# Reading a Binder Interface on a DUF4333 Domain, One Change at a Time

## The surface the binder covers

The target is a DUF4333 domain-containing protein from Nocardiaceae. The binder, a small helical protein, lies across a target helix running from Gly15 to Asp27. One part of that helix is greasy, with Ile16, Ile19 and Ala20; another is acidic, with Glu18, Glu22, Glu26 and Asp27. Around it lie the loop at Ala11 and Thr13, a second patch at Thr34 and Asp36, and an edge formed by Asp80 and His82.

Target sequence: MRARPVTPSTALTGGIAEIACENAIEDQLKAPSTADFPDTNSKRISGGAFDVRGIVDSENAFGGTVRNYFGCTVAPAGYDKHRVTVNELTNN

Starting binder sequence: SKVMKYLNIGKNLLEFLEERRDDPKIAKYAKLVAKKLKKFLKAYQKGEASDEKLERLVRKFIRRALRLLREEFPEYREDFDEIEEMMN

This is the structural model for those sequences.
Amino acid sequence: MRARPVTPSTALTGGIAEIACENAIEDQLKAPSTADFPDTNSKRISGGAFDVRGIVDSENAFGGTVRNYFGCTVAPAGYDKHRVTVNELTNN
Amino acid sequence: SKVMKYLNIGKNLLEFLEERRDDPKIAKYAKLVAKKLKKFLKAYQKGEASDEKLERLVRKFIRRALRLLREEFPEYREDFDEIEEMMN
């Protein structure tokens, strides 16, 4: 049986965390196909996890643009998986 | 259409990543890129946004993915440069 190394630092990076967070944010939007992410950034935190924050612009039911601020924690979840927790998705 | 042009370039990037998925970081990028390209294709097929807007969003995503991949995999910088040149 082949060993399966699972370490947070080898599989999860800031870039991966940013895209994973954005995908999770889109899943919470009413019109995700219009979503634009002008500013997404990440910071490493303990446990090989990342704190991801940014801005998402999307369209509301009236055709106007709504800006939301989001925050996620993206953490290793064993065996080459990660868990995204959306901590914030709010208007300013 | 220009949306399909950029989606096809994204597919080329995805194929490059899929060939190298023994690397767990590349495997994760492949999964995330595939998910995003599928969302864009669905939006295009359903007319959920204008072609101009979708073209911009797809282009922006591919350029961002290439920037991140170039930083994390400098050994493949030339391959990512070739894909980005297809965008021009």

Every structure and outcome here is computed, not measured, and real binding may differ.

In the starting design, binder helix 2 sets Tyr29 and Leu32 against the isoleucines, while Lys35, Lys36 and Lys39 face the acidic residues. Binder helix 3 places Leu57 and Lys60 by Asp36, Arg64 by Glu18 and Glu22, and Glu72 by Thr13. Each variant below is compared with the working design, the best found so far.

## Lys25Leu/Tyr29Asn

Does Lys25Leu/Tyr29Asn improve complementarity at the interface with the target?

Result: No, binding is predicted to worsen. Both positions are on binder helix 2. Lys25 rests on the target's Ala11 and Thr13, and Leu25 keeps only Ala11. Tyr29 covers Gly15, Ile16 and Ile19, whereas Asn29 has just a slight contact with Ile16. Asparagine is probably too small and polar for this greasy patch, though the paired changes cannot be separated here. The working design stays as it was.

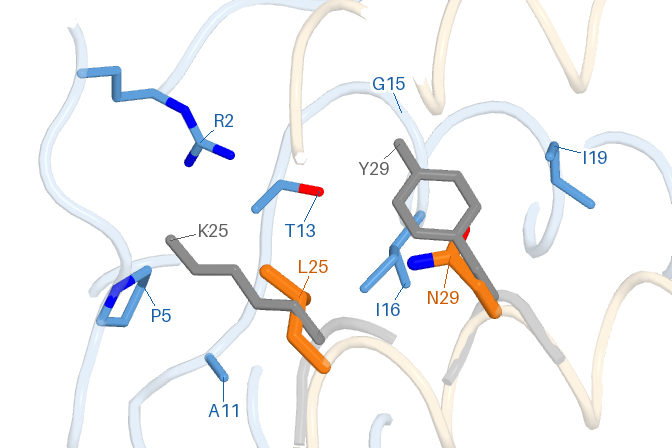
Close-up of Lys25Leu/Tyr29Asn, with old side chains in gray, new ones in orange and target residues, including Ala11, Thr13, Ile16 and Ile19, in blue. Only one of the repeated predictions is pictured each time, with dashes for its possible hydrogen bonds; some don't hold up in repeat predictions, and the text doesn't count them.

## Lys35Gly/Ala43Thr

We would like to know whether the Lys35Gly/Ala43Thr variant should be considered a downgrade from the working design.

Result: Yes, a large downgrade, by prediction. Lys35, on helix 2, touches the target's Asn23 and forms a salt bridge with Asp27; Ala43, farther along, just reaches Ser33. For the variant the model finds no placement it trusts, so there are no new contacts to read. Glycine has no side chain to replace the lysine's charge, which may contribute, but Ala43Thr came along too. Neither change is kept.

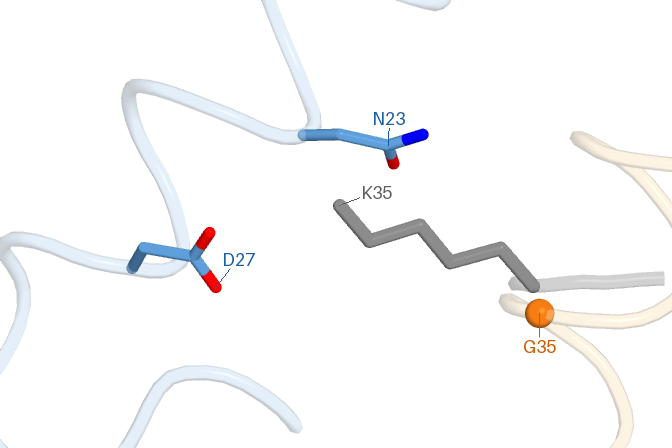
Close-up of Lys35Gly, with the target's Asn23 and Asp27.

## Glu48Leu/Leu57Tyr

If we make Glu48Leu/Leu57Tyr, do we lose affinity?

Result: Yes, predicted affinity falls a long way. Glu48 sits in a binder loop, lightly touching the target's Ser33 and Thr34. Leu57, on helix 3, lies against Thr34 and Asp36. The variant gives no dependable pose. Tyrosine is bulkier than leucine and may not fit the space at position 57, but this pair alone cannot assign the blame. The working design is unchanged.

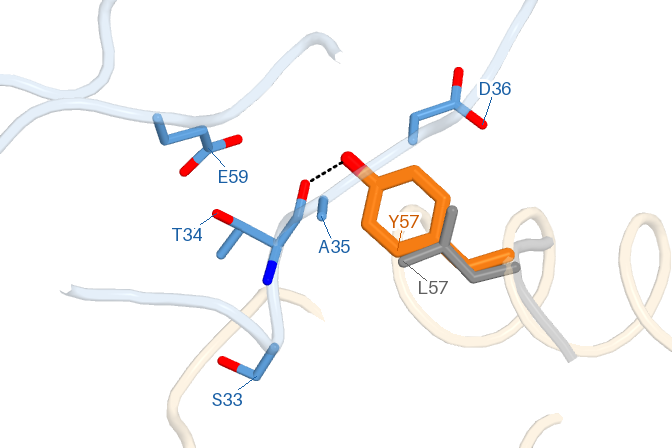
Close-up of Leu57Tyr, with target residues including Thr34, Asp36 and Glu59.

## Lys60Ile

What verdict would you give Lys60Ile for binding the target?

Result: Unfavourable; binding is predicted to go down sharply. Lys60, on helix 3, forms a salt bridge with the target's Asp36. Isoleucine has no charge with which to answer that aspartate, a likely part of the loss. The model offers no confident arrangement of the variant, so what Ile60 would touch remains unknown. Lys60 stays.

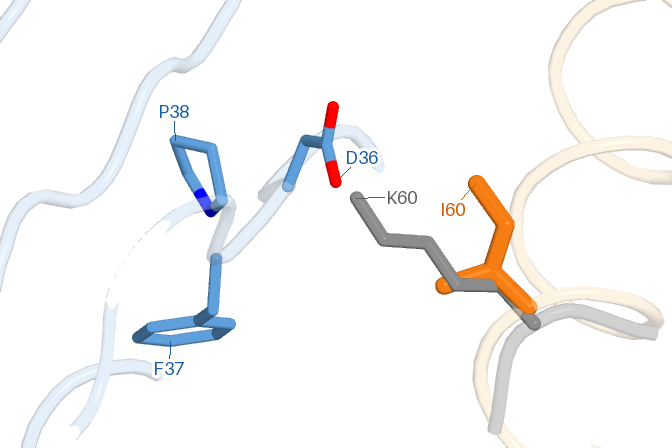
Close-up of Lys60Ile, with the target's Asp36, Phe37 and Pro38.

## Leu57Phe

Relative to the working design, is the Leu57Phe variant a tighter or a looser binder of the target?

Result: Looser, by a wide margin in the prediction. Here position 57 changes alone. Leu57 packs against the target's Thr34 and Asp36; with Phe57, the model again cannot place the binder reliably. Phenylalanine is as greasy as leucine but larger, so size is a plausible cause, although no contacts are available to confirm it. Leu57 is retained.

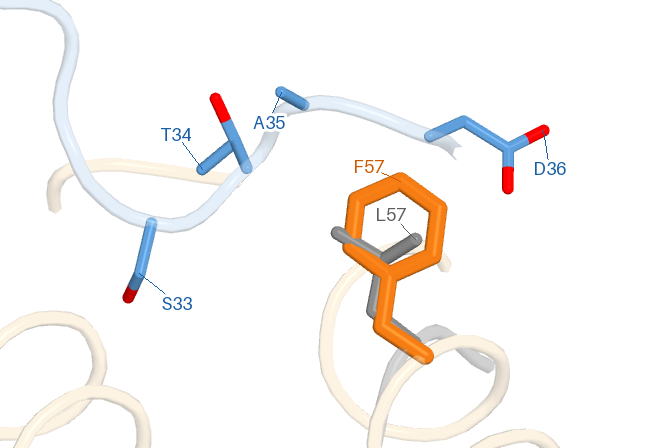
Close-up of Leu57Phe, with the target's Ser33, Thr34, Ala35 and Asp36.

## Lys25Glu/Tyr29Phe

Does Lys25Glu/Tyr29Phe improve complementarity at the interface with the target?

Result: No, binding is predicted to worsen. Glu25 gives up the lysine's contacts with the target's Ala11 and Thr13 and instead hydrogen-bonds to Thr7. Phe29 stays on Ile16 but loses Gly15 and Ile19. Nearby, binder Lys28 drops its hydrogen bond to the backbone of Asp80. The loss of covered surface may explain the result, but the two changes cannot be told apart. Neither goes forward.

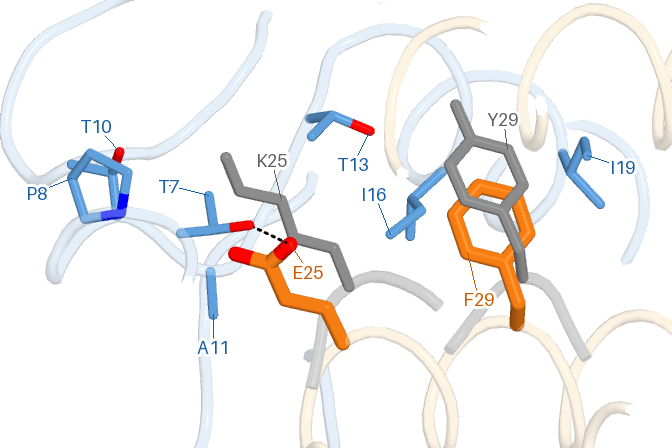
Close-up of Lys25Glu/Tyr29Phe, with target residues including Thr7, Ala11, Thr13, Ile16 and Ile19.

## Lys60Leu

We would like to know whether the Lys60Leu variant should be considered a downgrade from the working design.

Result: Yes, a plain downgrade in the prediction. This time the pose is readable: the salt bridge between binder Lys60 and the target's Asp36 is gone, and Leu60 makes only a faint contact with the same aspartate. A greasy side chain cannot pair with a negative charge, an inference that also suits the isoleucine variant. Lys60 remains in the working design.

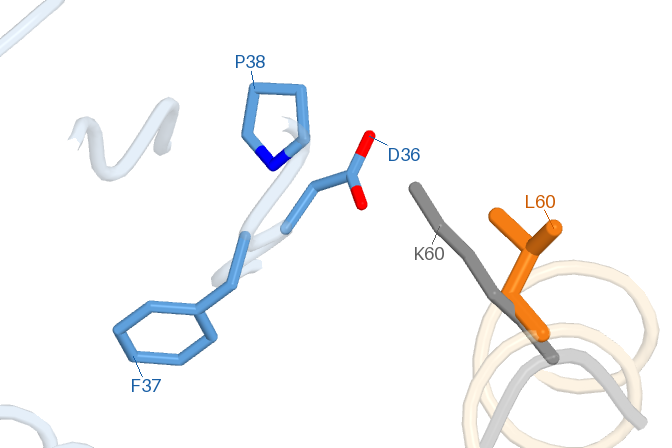
Close-up of Lys60Leu, with the target's Asp36, Phe37 and Pro38.

## Lys39Arg

If we make Lys39Arg, do we lose affinity?

Result: No, we gain it, and the predicted gain is large. On helix 2, Lys39 forms salt bridges with the target's Glu26 and Asp27 and a hydrogen bond to the backbone of Asn23. Arg39 keeps both salt bridges and gives up that hydrogen bond, but adds packing on Glu26 and Pro32. Arginine's larger charged group probably suits this acidic corner. Arg39 joins the working design.

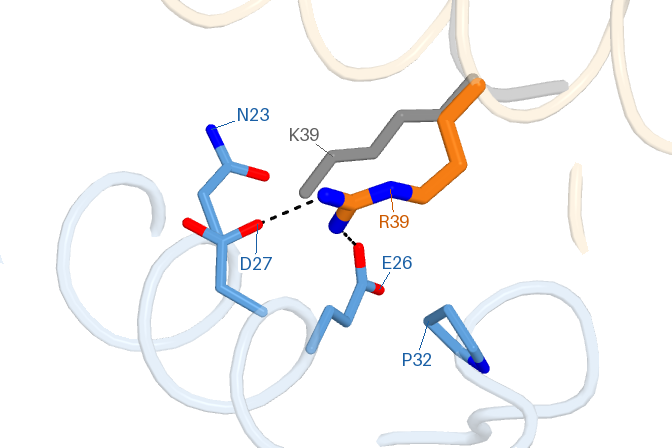
Close-up of Lys39Arg, with the target's Asn23, Glu26, Asp27 and Pro32.

## Tyr29His/Lys35Val

What verdict would you give Tyr29His/Lys35Val for binding the target?

Result: Unfavourable; binding is predicted to go down sharply. Tyr29 now covers the target's Gly15, Ile16 and Ile19 and hydrogen-bonds to the backbone of Ile16; His29 keeps only packing on Ile16. Val35 loses the salt bridge with Asp27 and just grazes Asn23. Arg39 gains a hydrogen bond to the backbone of Asn23, evidently not enough to compensate. Histidine's smaller, more polar ring may cover the patch poorly, but the changes came together. Both are dropped.

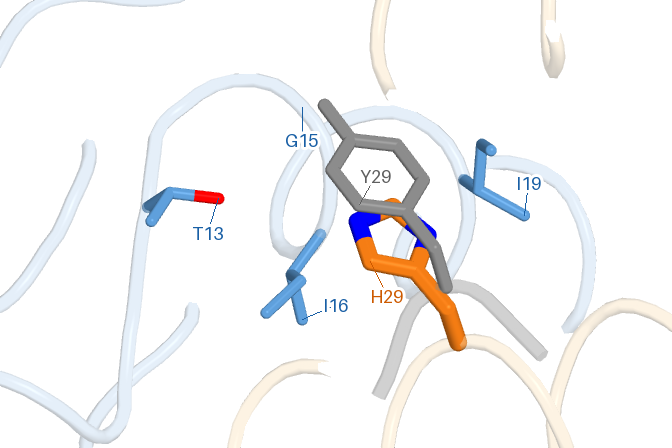
Close-up of Tyr29His, with the target's Thr13, Gly15, Ile16 and Ile19.

## Lys35Ile/Arg64Lys

Relative to the working design, is the Lys35Ile/Arg64Lys variant a tighter or a looser binder of the target?

Result: Tighter, by a plain margin in the prediction. The listed contacts at the changed positions actually shrink: Ile35 loses the salt bridge with the target's Asp27 and hardly meets Asn23, while Lys64, on helix 3, keeps the salt bridge with Glu22 but not the one with Glu18. Elsewhere, Lys28 gains a hydrogen bond to His82, Lys36 packs on Asn23, and Arg39 hydrogen-bonds to Asn23's backbone while losing its packing on Glu26. These shifts may help, but credit cannot be divided. Both changes are carried forward.

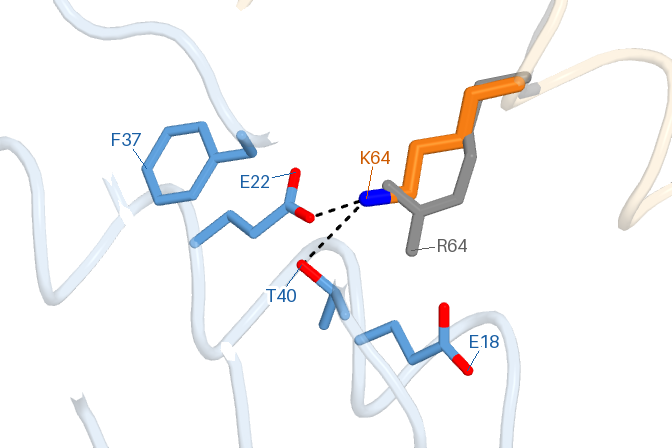
Close-up of Arg64Lys, with the target's Glu18, Glu22, Phe37 and Thr40.

## Glu72Lys

Does Glu72Lys improve complementarity at the interface with the target?

Result: No, binding is predicted to worsen greatly. Near the end of helix 3, Glu72 packs on the target's Thr13 and hydrogen-bonds to it and to the backbone of Gly15. Lys72 keeps the packing but neither hydrogen bond. Tyr29 also loses its bond to the backbone of Ile16, while small gains appear at Lys25 and Lys53. Lysine reverses the charge and seems a poor substitute here. Glu72 stays.

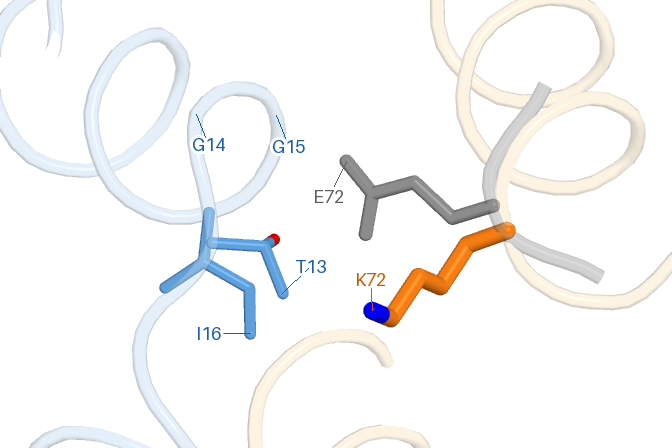
Close-up of Glu72Lys, with the target's Thr13, Gly14, Gly15 and Ile16.

## Lys36Tyr

We would like to know whether the Lys36Tyr variant should be considered a downgrade from the working design.

Result: Yes, a large predicted downgrade. On helix 2, Lys36 touches the target's Asn23 and Glu26 and forms a salt bridge with Glu26. Tyr36 makes more contacts, adding Ile19 and hydrogen bonds to Glu26 and the backbone of Asn23, but it carries no positive charge to balance the glutamate. That loss may outweigh the additions; Tyr29's hydrogen bond to the backbone of Ile16 also disappears. Lys36 is kept.

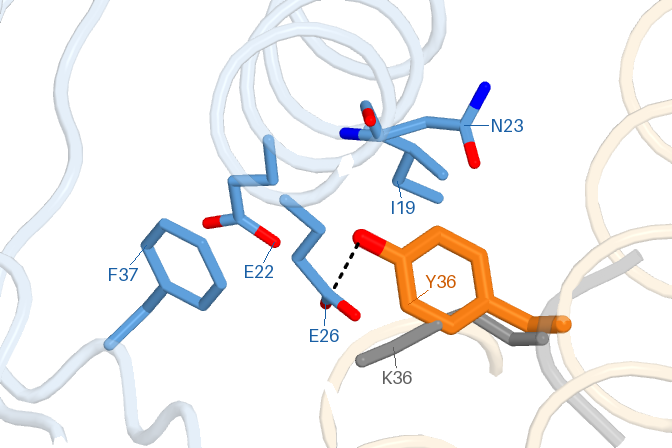
Close-up of Lys36Tyr, with target residues including Ile19, Asn23 and Glu26.

## Lys25Leu

If we make Lys25Leu, do we lose affinity?

Result: No, predicted affinity is about the same. Tested alone, Leu25 keeps the lysine's packing on the target's Ala11 and Thr13 and adds Ile16. Around it contacts are traded: Lys28 loses Ala11 and its hydrogen bonds to His82 and the backbone of Asp80, while Arg21 gains a salt bridge with Asp80, and the backbones of Arg21 and Asp22 bond to Tyr79. The gains and losses may simply balance. Lys25 remains.

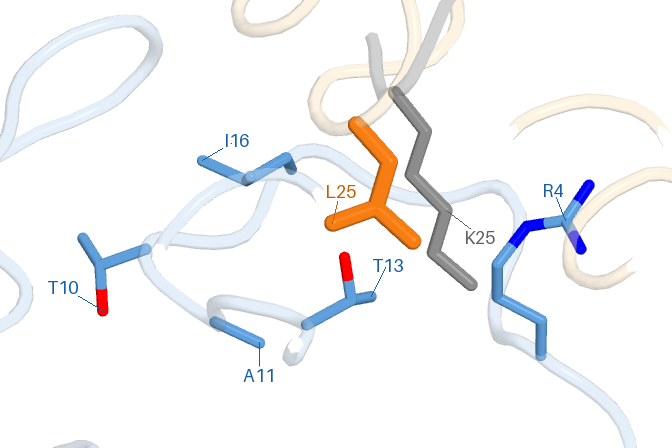
Close-up of Lys25Leu, with target residues including Ala11, Thr13 and Ile16.

## Lys28Gln

What verdict would you give Lys28Gln for binding the target?

Result: Favourable; binding is predicted to go up by a plain margin. Lys28, on helix 2, packs on the target's Ala11, Ile16 and Asp80 and hydrogen-bonds to His82 and the backbone of Asp80. Gln28 gives up Ala11 and the backbone bond, but keeps the bond to His82 and packs on Lys81 and His82. Being neutral, glutamine avoids setting a positive charge near the target's Lys81, which may help. Gln28 enters the working design.

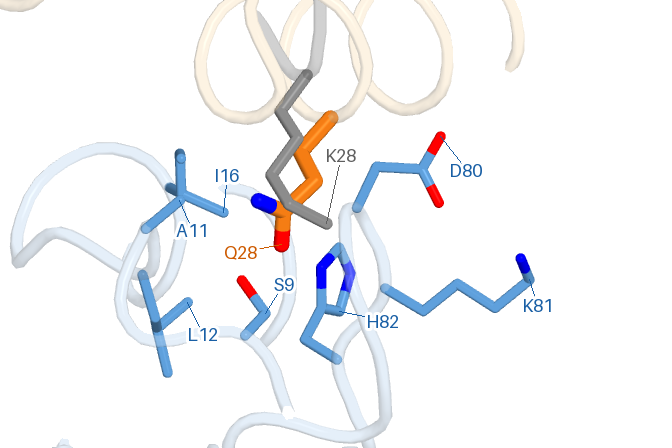
Close-up of Lys28Gln, with target residues including Ile16, Asp80, Lys81 and His82.

## Glu48Asp

Relative to the working design, is the Glu48Asp variant a tighter or a looser binder of the target?

Result: Neither; predicted affinity roughly matches the reference. In the binder's loop, Glu48 hydrogen-bonds to the target's Ser33. Asp48 has the same charge on a shorter side chain and only skims Ser33 and Thr34. The lost bond appears to matter little, perhaps because this contact is a minor one. Glu48 is left in place.

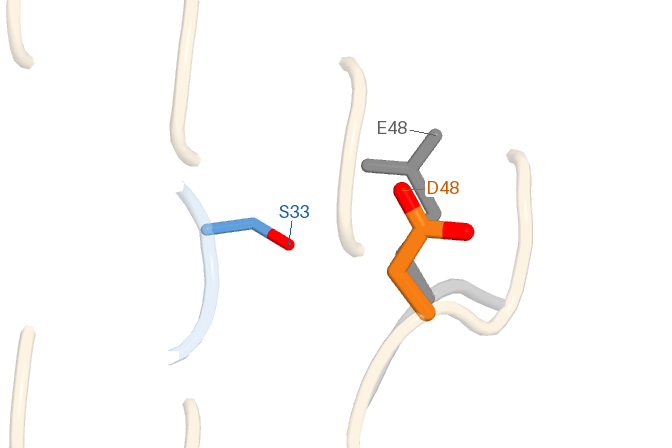
Close-up of Glu48Asp, with the target's Ser33.

## Tyr29Trp/Glu48Leu

Does Tyr29Trp/Glu48Leu improve complementarity at the interface with the target?

Result: No, binding is predicted to be essentially unchanged. Trp29 still covers the target's Gly15, Ile16 and Ile19, though without tyrosine's hydrogen bond to the backbone of Ile16. Leu48 swaps a hydrogen bond to Ser33 for packing on it, and Lys64 gains contact with Ile19. Tryptophan is large and aromatic, so it can plausibly stand in for tyrosine on this greasy patch. Neither change is adopted.

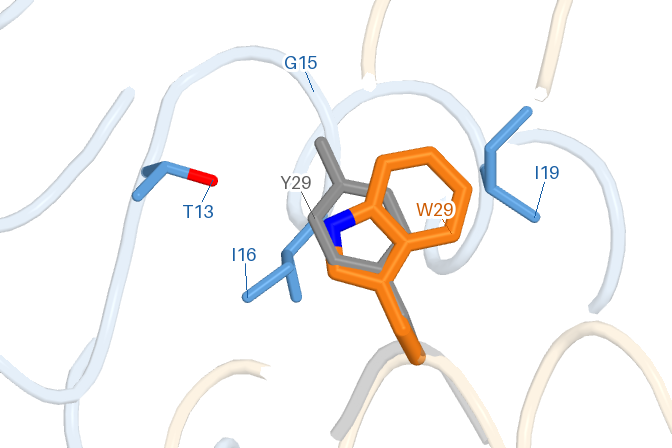
Close-up of Tyr29Trp, with the target's Thr13, Gly15, Ile16 and Ile19.

## Glu72Gln

We would like to know whether the Glu72Gln variant should be considered a downgrade from the working design.

Result: No, essentially a lateral move in the prediction. Gln72 keeps both the packing on the target's Thr13 and the hydrogen bond to it, losing only the bond to the backbone of Gly15. Glutamine is close to glutamate in size but neutral, so the negative charge itself seems dispensable here. Glu72 stays in the working design.

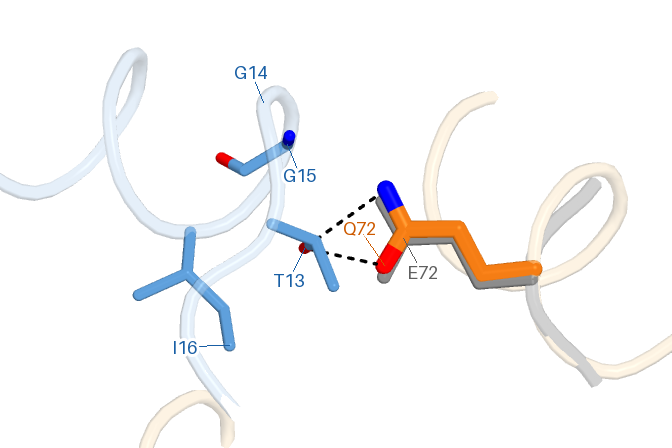
Close-up of Glu72Gln, with the target's Thr13, Gly14, Gly15 and Ile16.

## What this target wants from a binder

The best design overall is the start with Lys28Gln, Lys35Ile, Lys39Arg and Arg64Lys. It is predicted to bind far better than the start.

Final binder sequence: SKVMKYLNIGKNLLEFLEERRDDPKIAQYAKLVAIKLKRFLKAYQKGEASDEKLERLVRKFIRKALRLLREEFPEYREDFDEIEEMMN

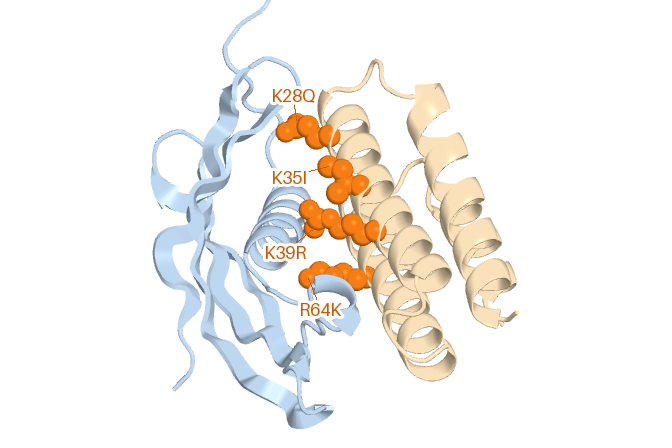
The whole final complex, target pale blue and binder pale orange, with the side chains that differ from the start as orange spheres.

The predictions favor a broad aromatic at position 29, over the target's Gly15, Ile16 and Ile19. Tyrosine and tryptophan both serve; the asparagine, phenylalanine and histidine variants all fare worse, though each carried a second change. Position 57 favors leucine against Thr34 and Asp36, and larger aromatics are best avoided.

Positive charge matters at particular places. Lysine at 60 answers Asp36, and greasy replacements lose out. Lysine at 36 answers Glu26, where tyrosine falls short despite its extra contacts. Arginine at 39 is the clearest single improvement, facing Glu26 and Asp27. Lysine at 64 keeps its pairing with the acidic helix, but its benefit cannot be separated from that of isoleucine at 35. That isoleucine suggests the salt bridge to Asp27 from position 35 is dispensable, while glycine and valine there appeared only in losing pairs.

At position 28, neutral, polar glutamine suits the edge formed by Asp80, Lys81 and His82. At 72, a side chain that hydrogen-bonds to Thr13 is favored, whether glutamate or glutamine, and lysine is one to avoid. Positions 25 and 48 look more forgiving: leucine at 25 and aspartate at 48 change little on their own. The broad lesson is to match greasy surface with well-sized greasy side chains, match acid with base, and not to judge a change by its number of contacts alone.